# Refining a minibinder against a putative restriction endonuclease

The starting design is a 64-residue, three-helix minibinder directed at a putative restriction endonuclease from Streptomyces.

Target sequence: MTALTHEAPEVTEVDETEEEPEAPPRADLDEALWQAWKTLELPEGFHAEIVEGSIEVSPTGRHCHGQIVNRLRDALVFFLAESEYAARNDMNVIHELTAYVPDLFVAPEDDAEHVTEDGLGLKASCVEMVVEVVSPGHRAIERDRIHKRRAYARAGVPVYVLIDDHDGHGTVTVLTSPSPGEAVYAAETRVPYGTEVAIPDGAAKGFVIGEAITGPRRNA

Starting binder: MDEDERHELISFLVNAYVKAFLRRFGRNSDARQIARLIREMYEEASTLSDEELEELAEEFERRS

In silico complex, binder last:
Amino acid sequence: MTALTHEAPEVTEVDETEEEPEAPPRADLDEALWQAWKTLELPEGFHAEIVEGSIEVSPTGRHCHGQIVNRLRDALVFFLAESEYAARNDMNVIHELTAYVPDLFVAPEDDAEHVTEDGLGLKASCVEMVVEVVSPGHRAIERDRIHKRRAYARAGVPVYVLIDDHDGHGTVTVLTSPSPGEAVYAAETRVPYGTEVAIPDGAAKGFVIGEAITGPRRNA
Amino acid sequence: MDEDERHELISFLVNAYVKAFLRRFGRNSDARQIARLIREMYEEASTLSDEELEELAEEFERRS
Repeated sequence: MTALTHEAPEVTEVDETEEEPEAPPRADLDEALWQAWKTLELPEGFHAEIVEGSIEVSPTGRHCHGQIVNRLRDALVFFLAESEYAARNDMNVIHELTAYVPDLFVAPEDDAEHVTEDGLGLKASCVEMVVEVVSPGHRAIERDRIHKRRAYARAGVPVYVLIDDHDGHGTVTVLTSPSPGEAVYAAETRVPYGTEVAIPDGAAKGFVIGEAITGPRRNA
Repeated sequence: MDEDERHELISFLVNAYVKAFLRRFGRNSDARQIARLIREMYEEASTLSDEELEELAEEFERRS
């Protein structure tokens, strides 16, 4: 239990029995994270992303989270009918040496040309909208919210929607007009659960998120 | 603690520990070391009781 008991972890030469690559300079950390992520195998019920210079492990299959994602996906399928776009989940979205697993995203229905050369996911450049849903039970997620927001802006994702049970009594935040070089979104609309908000731009322009998707205002 | 809440605590602890490790030692870490760290931290956290997970998470939050 020493690794979790207040001491910095001792990552020692446990691997000295095999040929190891040279310890990379700081600038090569991104490549090491990418290669680690590609080989990482987690137990069922967990997945991993690469966010802001680290690997982030997250649980999957959360009940409340799944209800919002399912309601949202069903509504988007109807809204996007007859368009060239589709709602997606359970897929990696890749930008350079980073990898995300959005709860839901909108991308071209015909996505074959947007698959990365290694087949590991879809290029972020084809993604029109990302949705992240924060459910009950998340701890210390404020820093992670900031990092995800920066990451999607850096990838140039036109619309980022955050559905957050833990912000006040539940909020929906819609972010648009990304500035990739500054890793920020220039426009933000934030409403409480129960108030409708429409997507202002992009493939899902005019799509409305309201109580039918989020459920009622949460108790604090 | 229910199973969803427990999984969230395990993920929180693993992520916090990995971030702390990479901040201090990332320049000298390679992919195999990083992947091993994640697997080992997950395995260790999974052996903890609900009370131990809560205590460690609260302590980490106080230090951050």

Binder helix 1 lies along the target strand from S54 to P59. Helix 2 rests on target A32, A36, L40 and F46, while helix 3 forms salt bridges with target R139. All structures and binding effects here are computed and would need testing by experiment. Every edit is made in the binder.

## 1. Position 11

The first edit is S to A at position 11, in helix 1. The serine grazes target F46, V57, S58 and P59. In the model, this edit probably improves binding, and the mutant becomes the current lead. Alanine keeps the same light contacts, so the likely benefit is removing a hydroxyl from a largely nonpolar site.

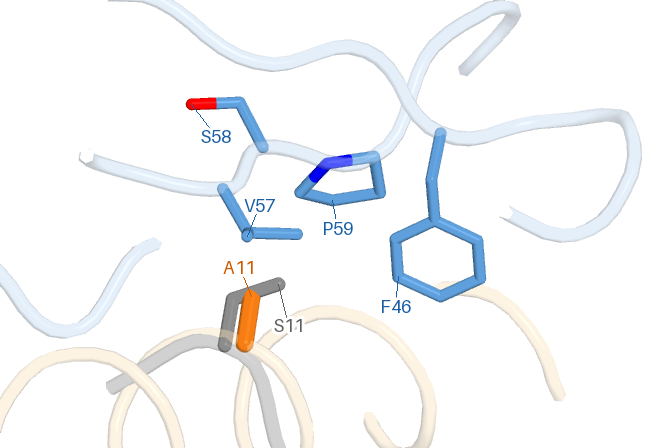
S to A at position 11, with the old side chain gray, the new one orange, and target F46, V57, S58 and P59 blue. Each close-up shows one of several predicted models, with close polar atoms joined by dashes; the text counts only contacts that most of the models share.

## 2. Position 27

R to G at position 27 replaces a loop arginine resting on target P24. Predicted affinity is unaltered, and the current lead stays. Glycine only brushes that proline, suggesting that the arginine's contact contributes little.

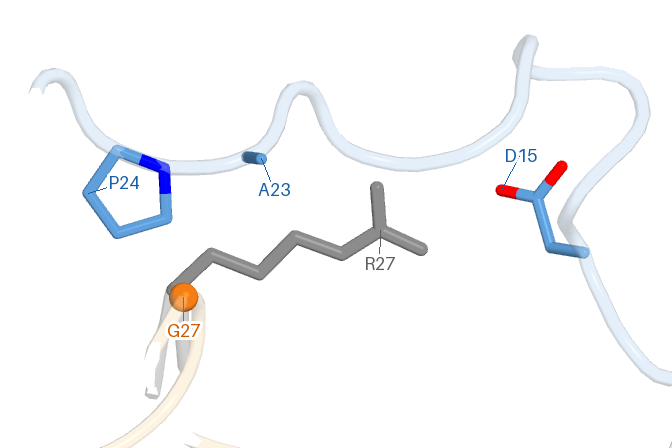
R to G at position 27, with target D15, A23 and P24.

## 3. Position 14

V to F at position 14 changes a helix 1 valine in light contact with target V57. Carrying this edit, the binder is predicted to interact far more weakly than the current lead. Phenylalanine presses against target V57, but binder E8 loses its hydrogen bond to target H138 and binder K19 its salt bridge to target D144. The ring may be too bulky for the helix to settle.

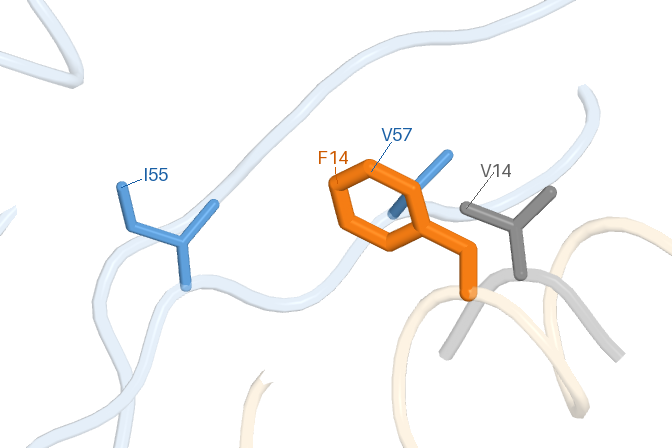
V to F at position 14, with target I55 and V57.

## 4. Positions 4, 8, 15 and 18

This mutant combines D to Q at position 4, E to S at 8, N to V at 15 and V to Y at 18. The aspartate touches target R62, while the glutamate bonds to target R62 and H138. The asparagine hydrogen-bonds to the backbone of target V57, and the valine grazes target S54 and I55.

These edits yield a binder expected to grip far less firmly than the current lead. No reliable bound arrangement emerges. Lost polar bonds or crowding by tyrosine could be responsible, but no single edit can be blamed.

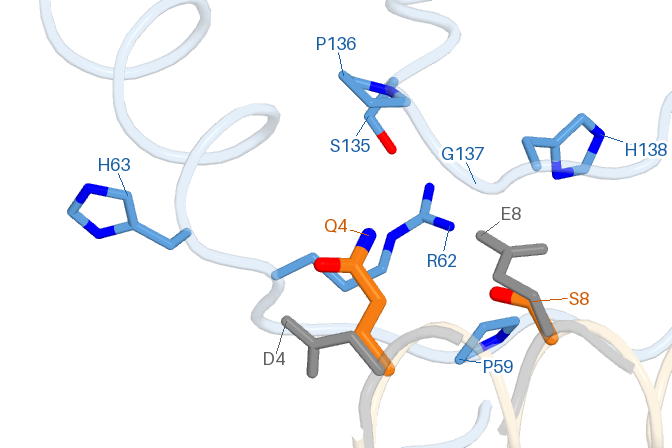
E to S at position 8 and D to Q at 4, overlaid on the earlier pose, with target P59, R62 and H138.

## 5. Position 11

A to D at position 11 replaces the alanine lying lightly against target F46 and V57 to P59. The mutant is predicted to bind far less strongly, and its placement is uncertain. Burying a carboxylate is costly, so a small nonpolar site would explain the order of alanine, then serine, then aspartate.

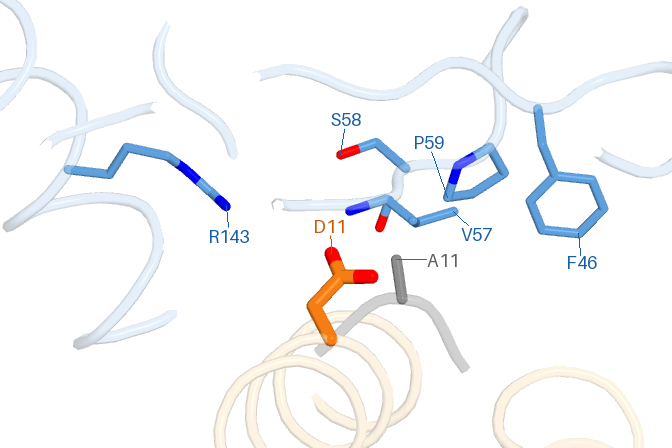
A to D at position 11, with target F46, V57, S58, P59 and R143.

## 6. Positions 8, 9, 22 and 31

The edits are E to R at position 8, L to R at 9, L to F at 22 and A to G at 31. The old residues contact target R62, R139, S54 and the helix around A32, respectively. Together they probably impair binding severely in the model, which finds no dependable pose. Repulsion between the new arginines and the target's is plausible, although the edits are not tested separately.

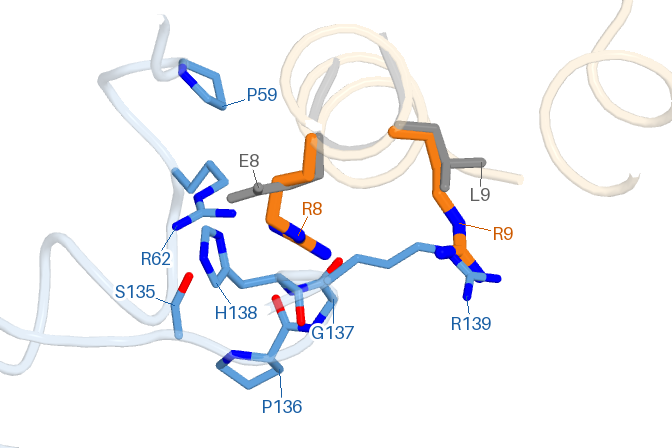
E to R at position 8 and L to R at 9, overlaid on the earlier pose, with target R62, H138 and R139.

## 7. Position 42

Y to M at position 42 changes a helix 2 tyrosine lying against target P43 and F46. Predicted affinity is improved, and this mutant becomes the current lead. Methionine keeps both contacts and adds target V57. Its flexible chain probably fits this hydrophobic patch better than a rigid ring.

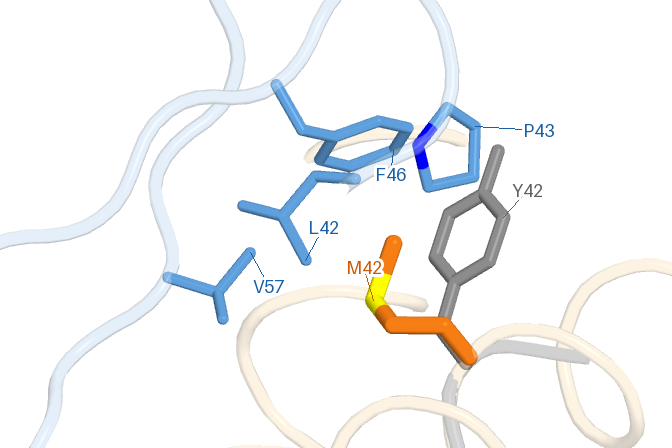
Y to M at position 42, with the old binder overlaid on the new pose and target L42, P43, F46 and V57.

## 8. Positions 4, 10, 19 and 60

This mutant has D to N at position 4, I to L at 10, K to V at 19 and F to W at 60. On the target, the aspartate contacts R62 and H63, the isoleucine F46, and the phenylalanine P9; the lysine forms salt bridges with E56 and D144.

Carrying these edits, the binder forms a predicted interaction matching that of the current lead, which stays. Leucine still meets target F46, tryptophan meets target A8, and the other two make only glancing contacts. The lysine's salt bridges seem dispensable, unless another edit compensates.

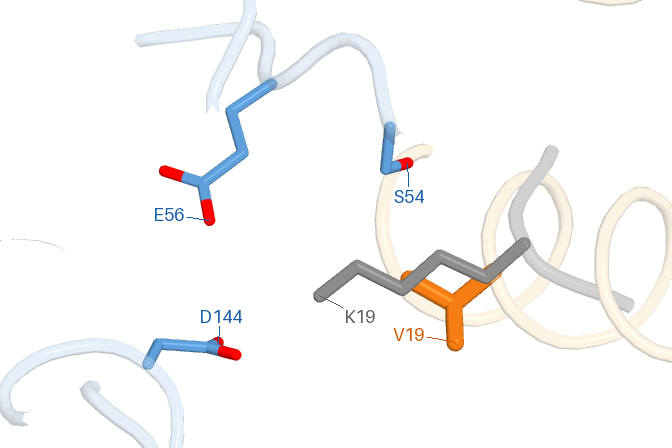
K to V at position 19, with target S54, E56 and D144.

## 9. Position 12

F to Y at position 12 adds a hydroxyl to a helix 1 ring touching target R139 and I141. It yields a binder expected to grip about as firmly as the current lead, and is not kept. Tyrosine retains only the contact with target R139, which may be the one that matters.

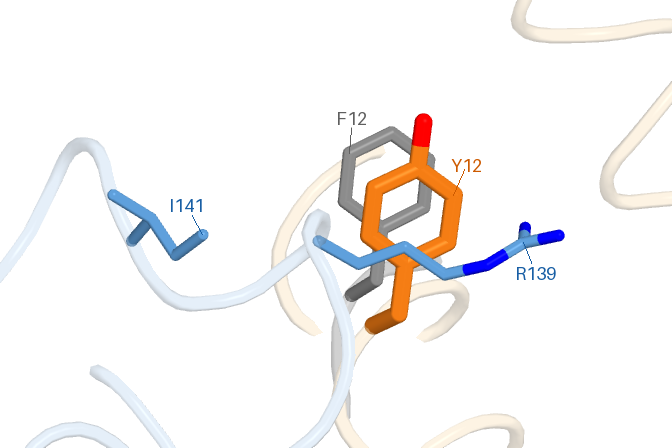
F to Y at position 12, with target R139 and I141.

## 10. Position 22

L to Y at position 22 replaces a helix 1 leucine resting on target S54. The mutant is predicted to bind far less strongly. Tyrosine keeps that contact, but binder D4 parts from target R62, and binder K19 loses its salt bridge to target E56. The larger side chain may disturb how the helix sits.

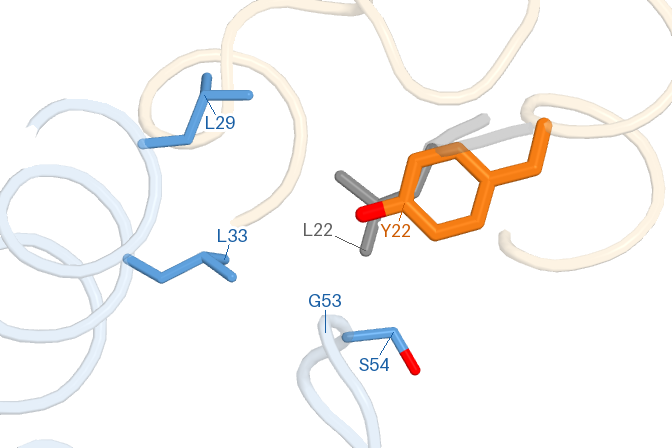
L to Y at position 22, with target L29, L33, G53 and S54.

## 11. Position 31

A to P at position 31 changes an alanine nestled against target A32, Q35 and A36. The edit probably makes no difference to modelled binding, and is not kept. Proline touches the same residues and is presumably tolerated because it lies near the start of helix 2.

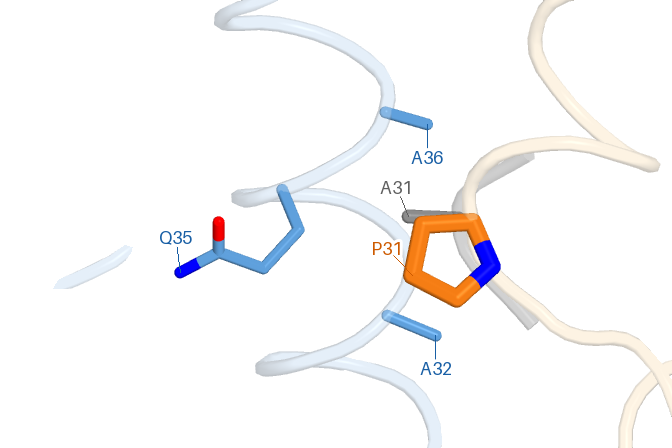
A to P at position 31, with target A32, Q35 and A36.

## 12. Position 44

E to L at position 44 replaces a helix 2 glutamate hydrogen-bonded to the backbone of target A3. Computed affinity is unaltered, so the current lead stays. Leucine finds no lasting partner, and binder Y17 loses contacts with target A3 to T5. The target's N-terminus may therefore contribute little.

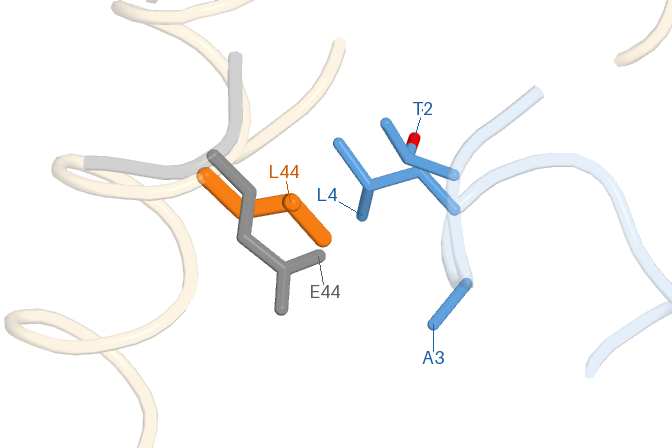
E to L at position 44, with target T2, A3 and L4.

## 13. Position 41

M to Y at position 41 changes a helix 2 methionine touching target A3 and L4. With this edit, the predicted interaction matches that of the current lead, which stays. Tyrosine keeps only target A3, again suggesting that N-terminal contacts are expendable.

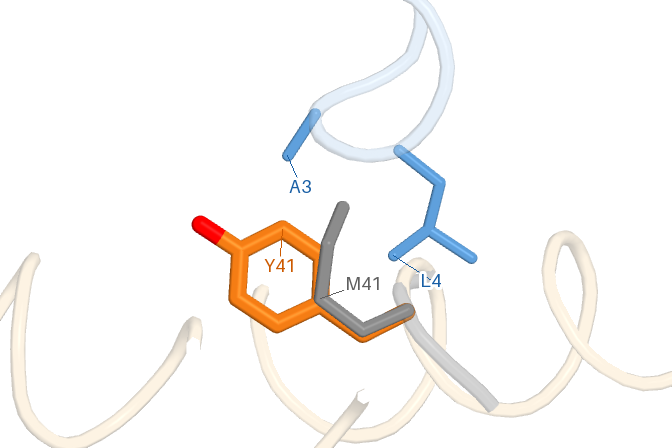
M to Y at position 41, with target A3 and L4.

## 14. Position 48

L to M at position 48 replaces a loop leucine that grazes target L4. It yields a binder expected to grip about as firmly as the current lead, and is not kept. Methionine meets that residue more fully, but binder Y17 loses hydrogen bonds to the nearby target backbone. The changes may cancel, or both may be minor.

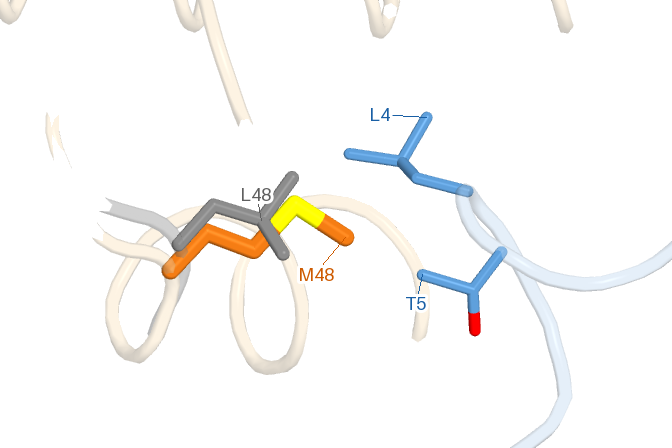
L to M at position 48, with target L4 and T5.

## 15. Positions 7, 15, 19 and 58

The edits are H to M at position 7, N to S at 15, K to R at 19 and E to D at 58. The histidine touches target F46 and P59, the asparagine bonds to the backbone of target V57, and the lysine pairs with target E56 and D144. The glutamate, in helix 3, has no stable target partner.

The mutant is predicted to bind more strongly and becomes the current lead. Methionine adds target G45 to the old contacts, and serine preserves the backbone bond. Arginine keeps the salt bridge to target E56, hydrogen-bonds to the backbone of target V51 and E52, and touches target S54 and H147. Aspartate gains a salt bridge to target R139. Both packing and polar bonds may help, but the credit belongs to the group.

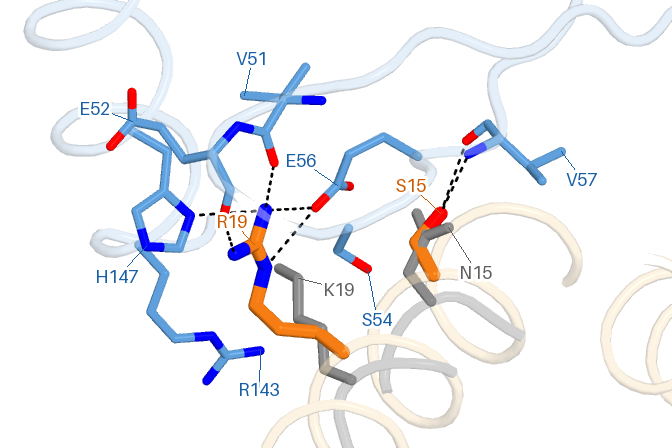
K to R at position 19 and N to S at 15, with target V51, E52, E56, V57 and H147.

## 16. Position 27

R to G at position 27 now removes an arginine that pairs with target E20 and touches target A23 and P24. The edit probably makes no difference to computed binding, and is not kept. Glycine merely skims target P24. The lost salt bridge may be worth little, as is common for those exposed to water.

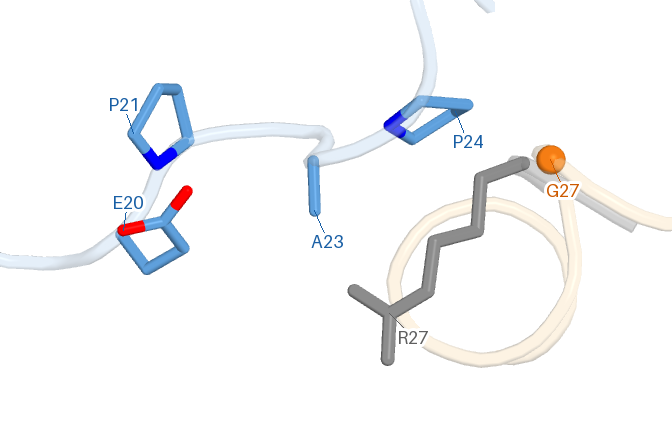
R to G at position 27, with target E20, P21, A23 and P24.

## 17. Positions 8, 19, 24 and 44

This mutant has E to Q at position 8, R to H at 19, R to K at 24 and E to I at 44. Binder E8 contacts target P59, R62 and H138, and binder R19 bonds to target V51, E52 and E56. Binder R24 has no regular target contact, while binder E44 meets the target's N-terminus.

Predicted affinity is unaltered, and the current lead stays. The pose shifts: glutamine keeps only target P59, histidine and isoleucine make faint contacts, and lysine makes none. The contacts do not explain why these losses are tolerated.

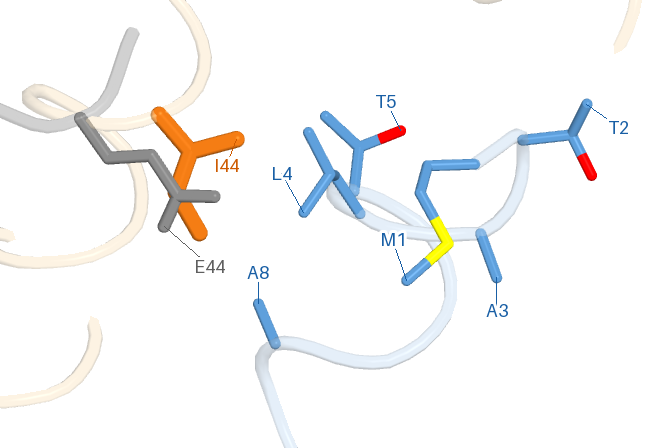
E to I at position 44, with target M1 to T5 and A8.

## 18. Positions 13, 31, 41 and 63

The edits are L to K at position 13, A to I at 31, M to E at 41 and R to Q at 63. The leucine has no persistent target contact, and the alanine meets target A32, Q35 and A36. The methionine touches target L4, and the arginine grazes target A8.

Carrying these edits, the binder is predicted to interact far more weakly than the current lead. The pose moves, isoleucine keeps only target Q35, and the other new residues lack stable target contacts. Binder E8 and L9 also lose contacts. Crowding at position 31 or new charges disturbing the fold could contribute, but neither is isolated.

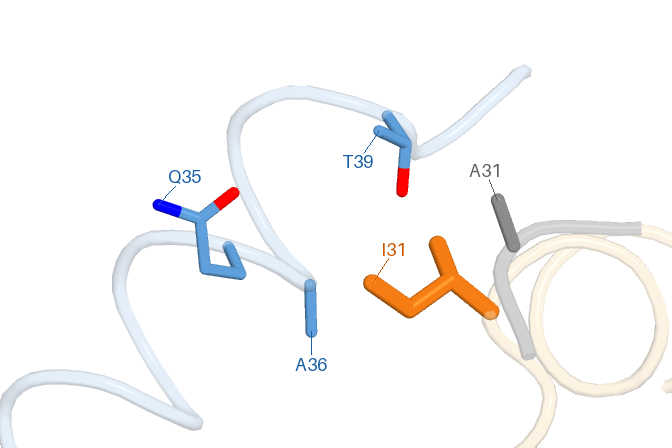
A to I at position 31, with the old binder overlaid on the new pose and target Q35, A36 and T39.

## What this target wants

The best design is mutant 15, predicted to bind far better than the start, with a confidently modelled interface. It carries binder M7, A11, S15, R19, M42 and D58.

Final binder: MDEDERMELIAFLVSAYVRAFLRRFGRNSDARQIARLIREMMEEASTLSDEELEELADEFERRS

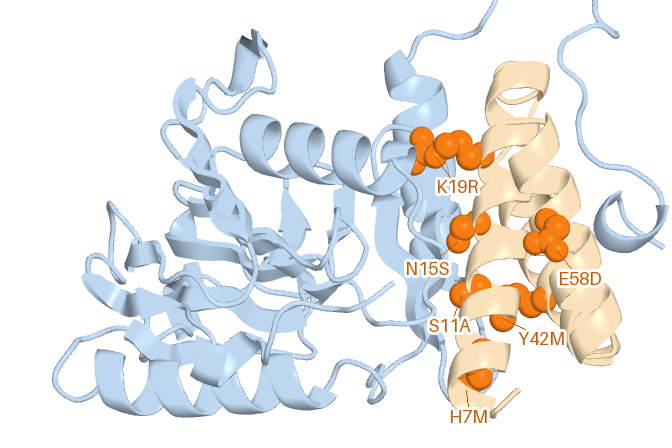
The final complex, with the target pale blue, the binder pale orange and side chains that differ from the start as orange spheres.

The predictions favor well-fitted nonpolar side chains around target F46, V57 and P59. The clearest evidence supports a small alanine at binder position 11 and a flexible methionine at 42. Binder I10, I34 and I38 extend the modelled hydrophobic interface.

They also favor, as a set, methionine at binder position 7, a small hydrogen-bonding residue at 15, arginine at 19 beside target E56, and aspartate at 58 facing target R139. Edits to binder position 27, and single edits facing the target's N-terminus, make little predicted difference.

The predictions disfavor aspartate at binder position 11 and the aromatic rings tried at 14 and 22, where valine and leucine fare better. Less certainly, because the evidence comes from combined edits, they argue against positive charges at binder positions 8 and 9, opposite target arginines, and a bulky branched residue at 31.